Engineer: The target is a bacterial DJ-1 family protein, and the design is a 70-residue minibinder.

Target: MPTALVILANGFEDIEAMTIIDILRRGDIDVTVAGLESLSITSAHNTTISVTETLADNHDEIFDTVILPGGEPGTTHLENSREVETVIKNHHAQGKLIAAICAAPRVLDKIGIISGKRATSYPAFKEAMTSCNYSEEAVVVDDNLITSRGPATAHQFAFAILENLNSITKVNELKEAMLYNA

Starting design: NREEKLARRAELQKQINTLVAISFKLYEMRKESTDPEEKKKLKAELKIVILMIRALRRQFFKVIRELERQ

How does it sit?

Analyst: Two helices lie against the target. From the first, V20, F24 and Y27 rest on target T52, L39 and T54. The second presents basic side chains to target D30, E53 and E61, and reaches target R25 and R26 near its end. Every structure and outcome here is computed, with no laboratory measurement behind it.

Engineer: The starting design is our reference. Its R54 forms salt bridges with target E53 and E61. Does R54Y raise binding?

Analyst: It doesn't; predicted binding falls sharply. The mutant has no reliable pose, so its contacts are unknown. A neutral tyrosine cannot balance two carboxylates, which probably explains the loss.

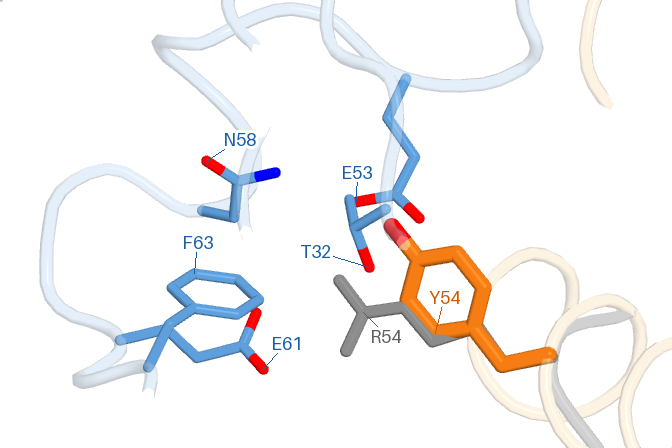
R54Y laid onto the earlier design's pose near target E53 and E61, with the old side chain gray, the new one orange and target residues blue. Throughout, dashed lines are the polar contacts of just the one model drawn; some don't hold up in repeat predictions, and the text doesn't count them.

Engineer: Binder F24 lies against target L39. Does F24H make the binder less effective?

Analyst: No, it is predicted to be more effective, and becomes the reference. Histidine keeps the L39 contact and adds hydrogen bonds to target S50 and the backbone of V51. A ring with polar nitrogens seems to suit a spot where greasy and polar groups meet.

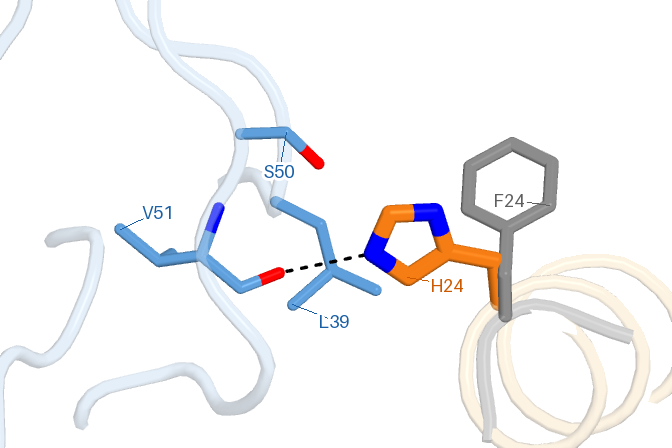
F24H beside target L39, S50 and V51.

Engineer: In this reference, K47 bonds to target E61 and the backbone of D57, R65 pairs with target D28, and E68 with target R26. What is the verdict on K47E/R65K/E68Q: tighter, looser or the same?

Analyst: Much looser in the prediction, with no dependable pose. Placing a glutamate beside target E61 is a plausible cause, but the three replacements cannot be separated.

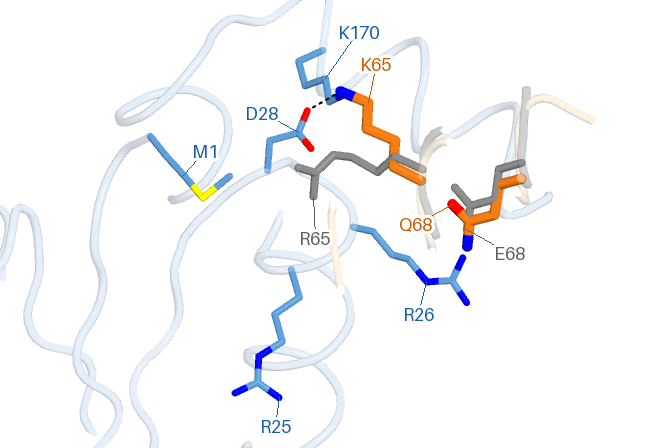
R65K and E68Q near target R25, R26 and D28.

Engineer: Take E68D alone, at that salt bridge to target R26. Is it a stronger or weaker binder than the reference?

Analyst: Neither; it is modelled as about on par, so E68 stays. The shorter aspartate hardly reaches R26, which suggests that this bridge near the helix end contributes little.

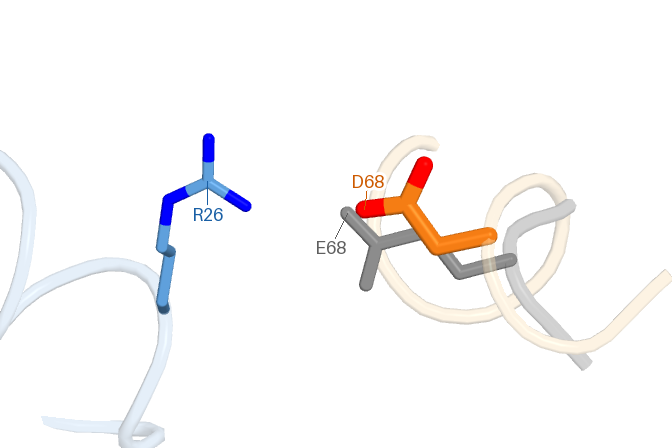
E68D beside target R26.

Engineer: Binder K47 holds target E61 and the D57 backbone. How does K47R affect the thermodynamic favourability of binding?

Analyst: The computed favourability is essentially unaffected, and lysine stays. Arginine makes both of the same contacts, so either long, positive side chain appears to serve.

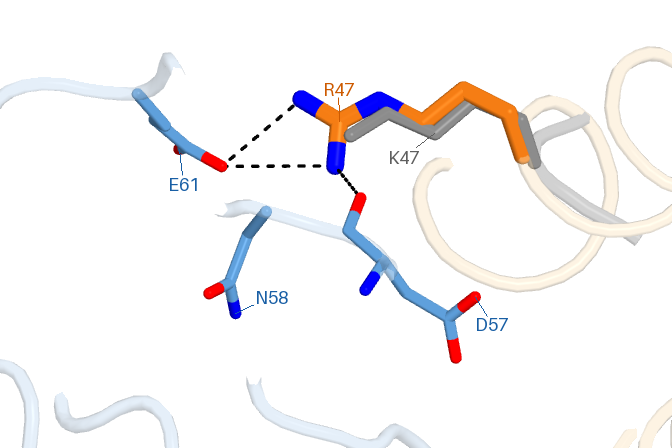
K47R with target D57, N58 and E61.

Engineer: Binder S23 grazes target T52, H24 engages target L39, S50 and V51, and R57 hydrogen-bonds to T52 close to target R25. Does S23P/H24T/R57K raise binding?

Analyst: It doesn't; it lowers predicted binding greatly. Proline rests on T52, but threonine loses the histidine's hydrogen bonds and only brushes L39, and lysine drops the bond to T52. Binder R69 also comes near the like-charged target K170. The lost histidine contacts and a proline inside a helix are both suspects.

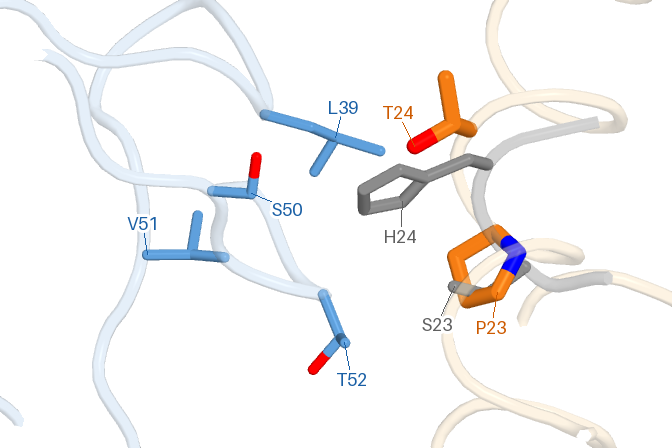
H24T and S23P near target L39, S50, V51 and T52.

Engineer: Does R57K by itself, replacing the arginine that bonds to target T52, make the binder less effective?

Analyst: No, it is expected to be about equally effective, and the reference stands. Lysine remains near the positive target R25 and loses the hydrogen bond, which therefore looks dispensable. That points to the other two replacements as the likelier trouble in the preceding mutant.

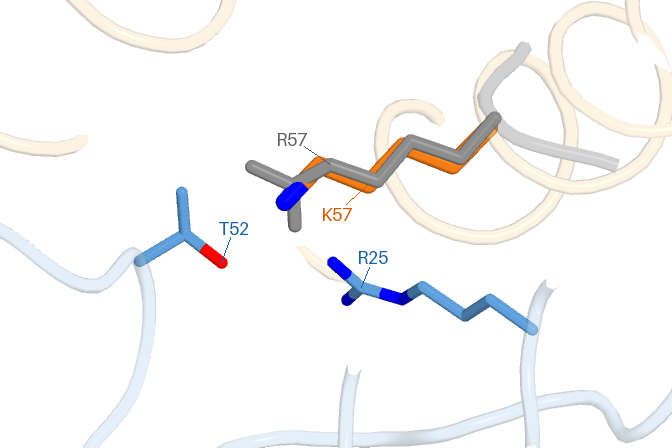
R57K with target R25 and T52.

Engineer: H24N/K47T/R65D changes the binder's ring at target L39, its lysine at target E61 and its arginine at target D28. Tighter, looser or the same?

Analyst: Far looser by prediction, and the binder finds no convincing placement. Two positive partners for target acids disappear, one becoming an acid itself, and the ring goes too. Any of these could contribute.

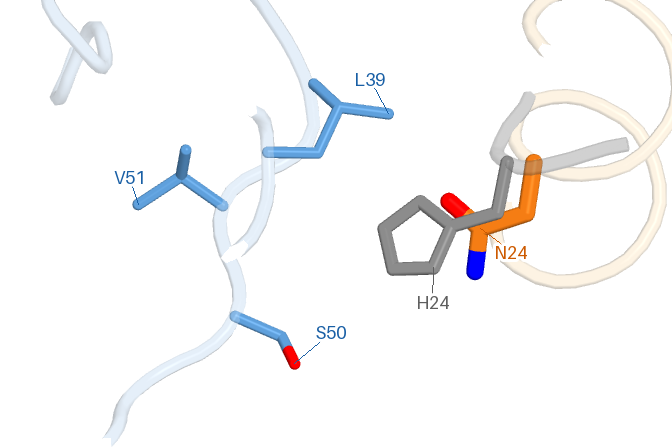
H24N near target L39, S50 and V51.

Engineer: R54Y comes up again, now alongside H24, with the arginine still bridging target E53 and E61. Stronger or weaker than the reference?

Analyst: Much weaker in the model, again without a trustworthy pose. The histidine's extra hydrogen bonds apparently cannot make up for losing this arginine.

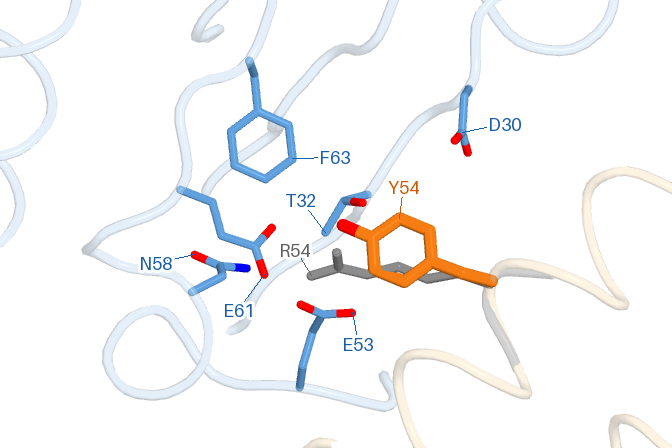
R54Y laid onto the earlier design's pose, near target T32, E53, E61 and F63.

Engineer: Binder F61 rests against target R25. What does F61W do to the favourability of binding?

Analyst: The predicted favourability goes down, so phenylalanine stays. Tryptophan also lies on R25, as aromatic rings often do with arginine, and the contacts don't explain the decline.

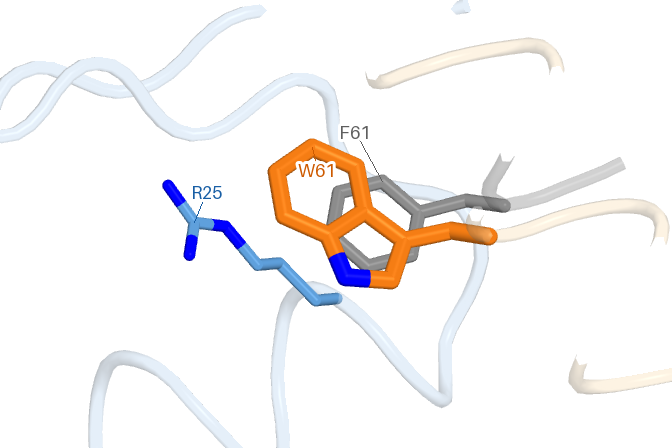
F61W against target R25.

Engineer: Binder V20 sits on target T52, S23 only skims it, and K43 has no lasting target contact. Does V20T/S23V/K43F raise binding?

Analyst: It does in the prediction, and all three carry into the new reference. Threonine keeps the T52 contact, valine now packs there too, and phenylalanine lies against target D57. Meanwhile binder R30 loses a salt bridge to D57, and K47 loses both its bonds. Added packing may outweigh those losses, though no single replacement can take the credit.

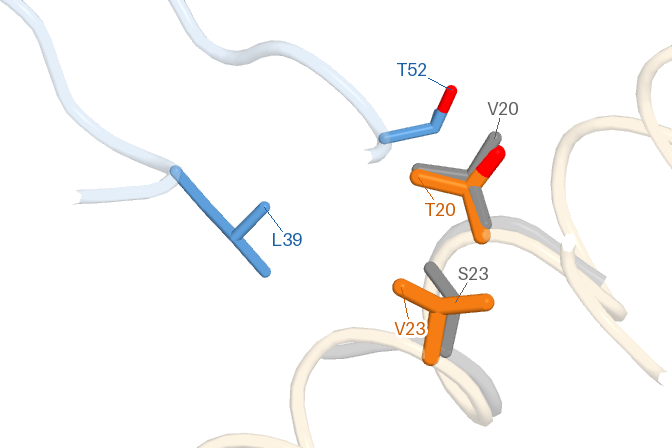
V20T and S23V near target L39 and T52.

Engineer: Binder L46 makes only faint contact with target D57. Does L46K leave the binder less effective?

Analyst: No, the model makes it more effective, and it becomes the reference. Lysine forms a salt bridge with D57, plausibly supplying the positive partner that this acid lost with R30. Binder K47 also recovers its bonds to target E61 and the D57 backbone, and binder R58 settles against target M1.

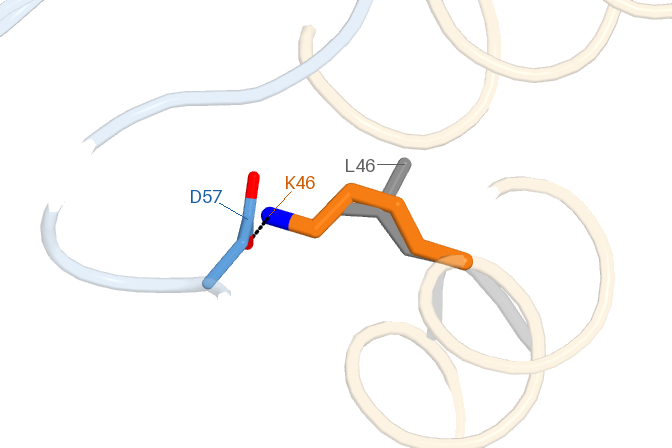
L46K beside target D57.

Engineer: Now K46 pairs with target D57, I50 packs against target E53 and D57, and R54 bridges target E53 and E61. Your verdict on K46R/I50R/R54Q?

Analyst: Predicted binding is far looser. R46 keeps its bridge, and R50 retains the packing while pairing with both E53 and D57. But Q54 only hydrogen-bonds to E53, K47 loses its bonds, and R58 leaves target M1. Target E61 thus loses both positive partners. That may be the cause, though the replacements are confounded; new salt bridges nearby do not rescue the mutant.

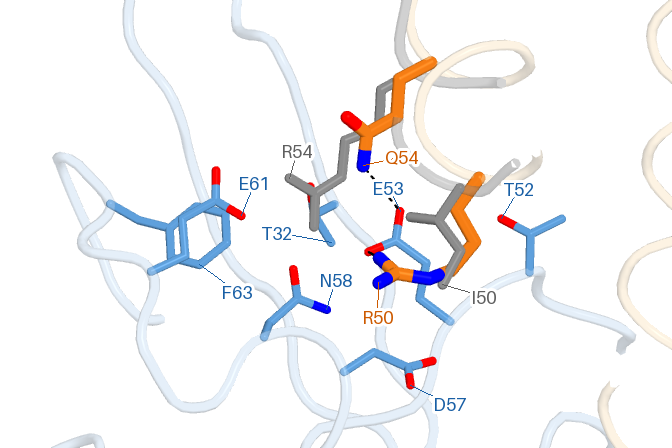
I50R and R54Q among target E53, D57 and E61.

Engineer: Consider R54H alone, at the same bridge between target E53 and E61. Stronger or weaker?

Analyst: Weaker, as modelled, so arginine stays. Histidine hydrogen-bonds to E53 but makes neither salt bridge. Being shorter and mostly neutral, it probably cannot satisfy both acids, in keeping with the tyrosine and glutamine mutants.

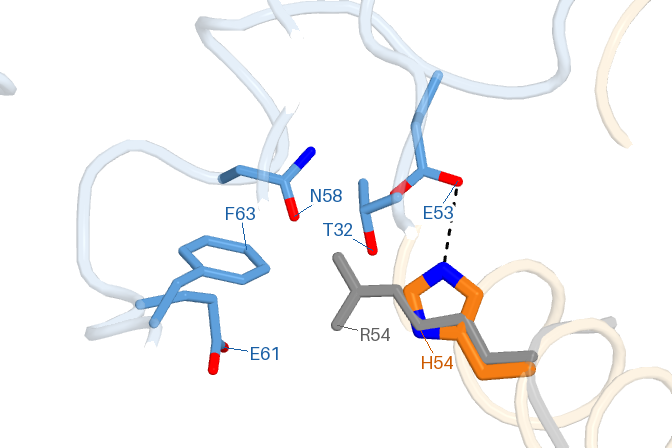
R54H near target E53 and E61.

Engineer: Binder Y27 packs against target L39 and T54 and hydrogen-bonds to the backbone of target E37. How does Y27F affect favourability?

Analyst: It is about unchanged in the prediction, and tyrosine is kept. Phenylalanine loses the hydrogen bond but preserves the packing, while binder F43 gains contact with target A56. The hydroxyl seems to add little.

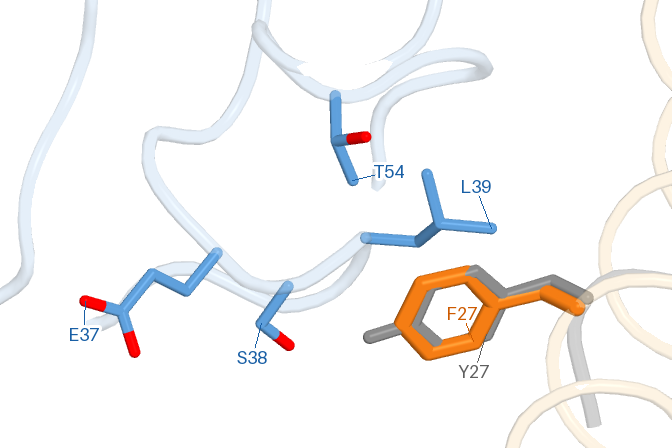
Y27F with target E37, L39 and T54.

Engineer: H24L/K46R/F61W replaces the binder's histidine at target L39, S50 and V51, its lysine at target D57 and its phenylalanine at target R25. Does it raise binding?

Analyst: It doesn't; computed binding drops. Leucine touches L39 but cannot make the two hydrogen bonds, while the arginine and tryptophan keep their predecessors' partners. F61W was already unfavourable alone, so the decline cannot be pinned on leucine.

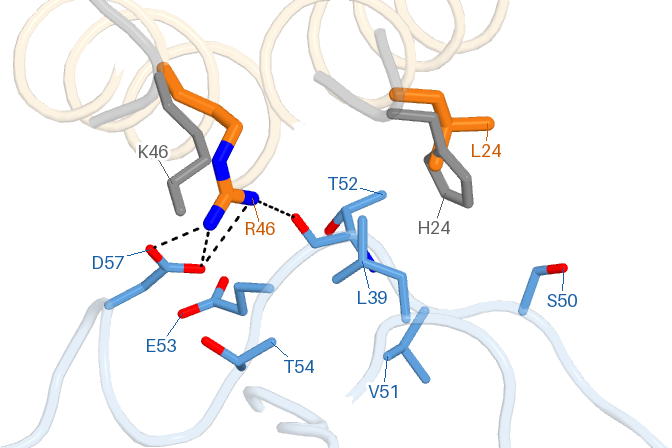
H24L and K46R near target L39, S50, V51 and D57.

Engineer: Does R54P, in place of the arginine spanning target E53 and E61, make the binder less effective?

Analyst: Yes, it is predicted to be far less effective. Proline has no persistent target contact, and other contacts shift. Binder V23 and R57 let go of target T52, R57 pairs with target D30, and R65 moves from target D28 to R26. Besides removing the charge, proline probably distorts the helix.

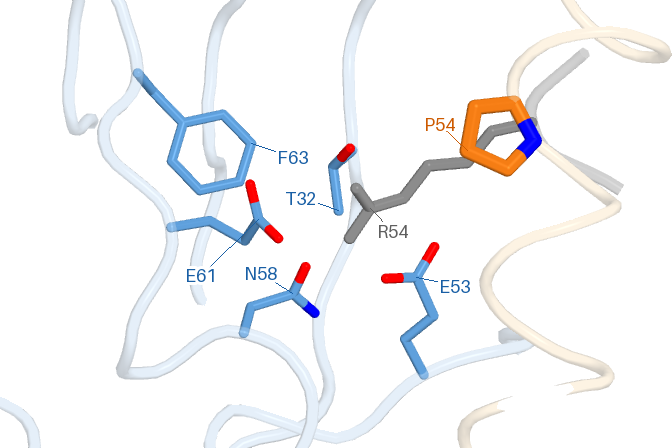
R54P near target E53 and E61.

Engineer: Binder Y27 still covers target L39 and T54 and bonds to the E37 backbone. Is Y27G tighter, looser or the same?

Analyst: Much looser, according to the model. Glycine keeps no stable contact, and binder R65 stops packing against target D28. Since phenylalanine is tolerated, the missing ring is the likely cause, perhaps compounded by glycine's poor fit in helices.

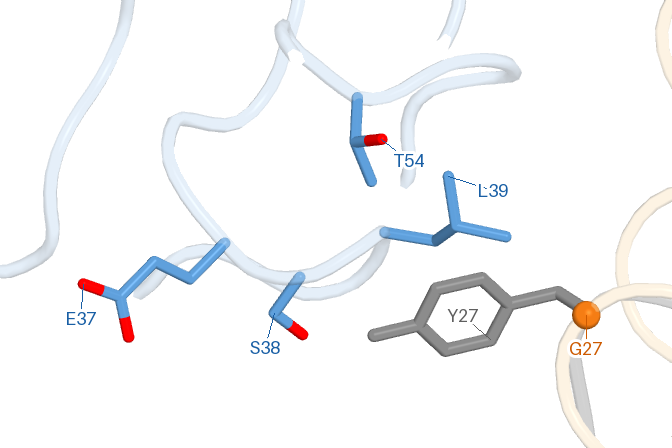
Y27G near target E37, L39 and T54.

Engineer: Which design is best overall?

Analyst: The one carrying V20T/S23V/F24H/K43F/L46K. Its predicted binding is far better than the starting design's, and its interface is modelled with confidence.

Final design: NREEKLARRAELQKQINTLTAIVHKLYEMRKESTDPEEKKKLFAEKKIVILMIRALRRQFFKVIRELERQ

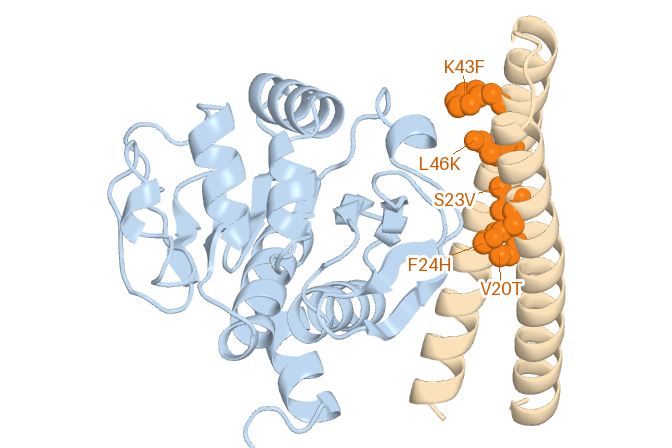
The whole final complex, with the target pale blue, the binder pale orange and the side chains that differ from the start as orange spheres.

Engineer: What does this target want from a binder?

Analyst: The predictions favor positive charge facing its acidic patch. Above all, that means arginine at binder position 54, spanning target E53 and E61. Lysine at 46 pairs with target D57, and lysine or arginine at 47 with E61. Binder R58 and R65 also meet target D30 and D28, though neither is tested alone.

On the first helix, they favor an aromatic ring at 27 over target L39 and T54, and histidine at 24, which combines packing with hydrogen bonds to target S50 and V51. Binder T20, V23 and F43 are supported only as a group. At 61, phenylalanine is preferred to tryptophan against target R25. The tyrosine hydroxyl at 27, the hydrogen bond from 57 and the salt bridge from 68 each look optional.

The predictions argue against giving up the arginine at 54 or stripping the ring from 27. Less directly, they caution against acids facing the target's acids, and against proline or glycine within the contacting helices.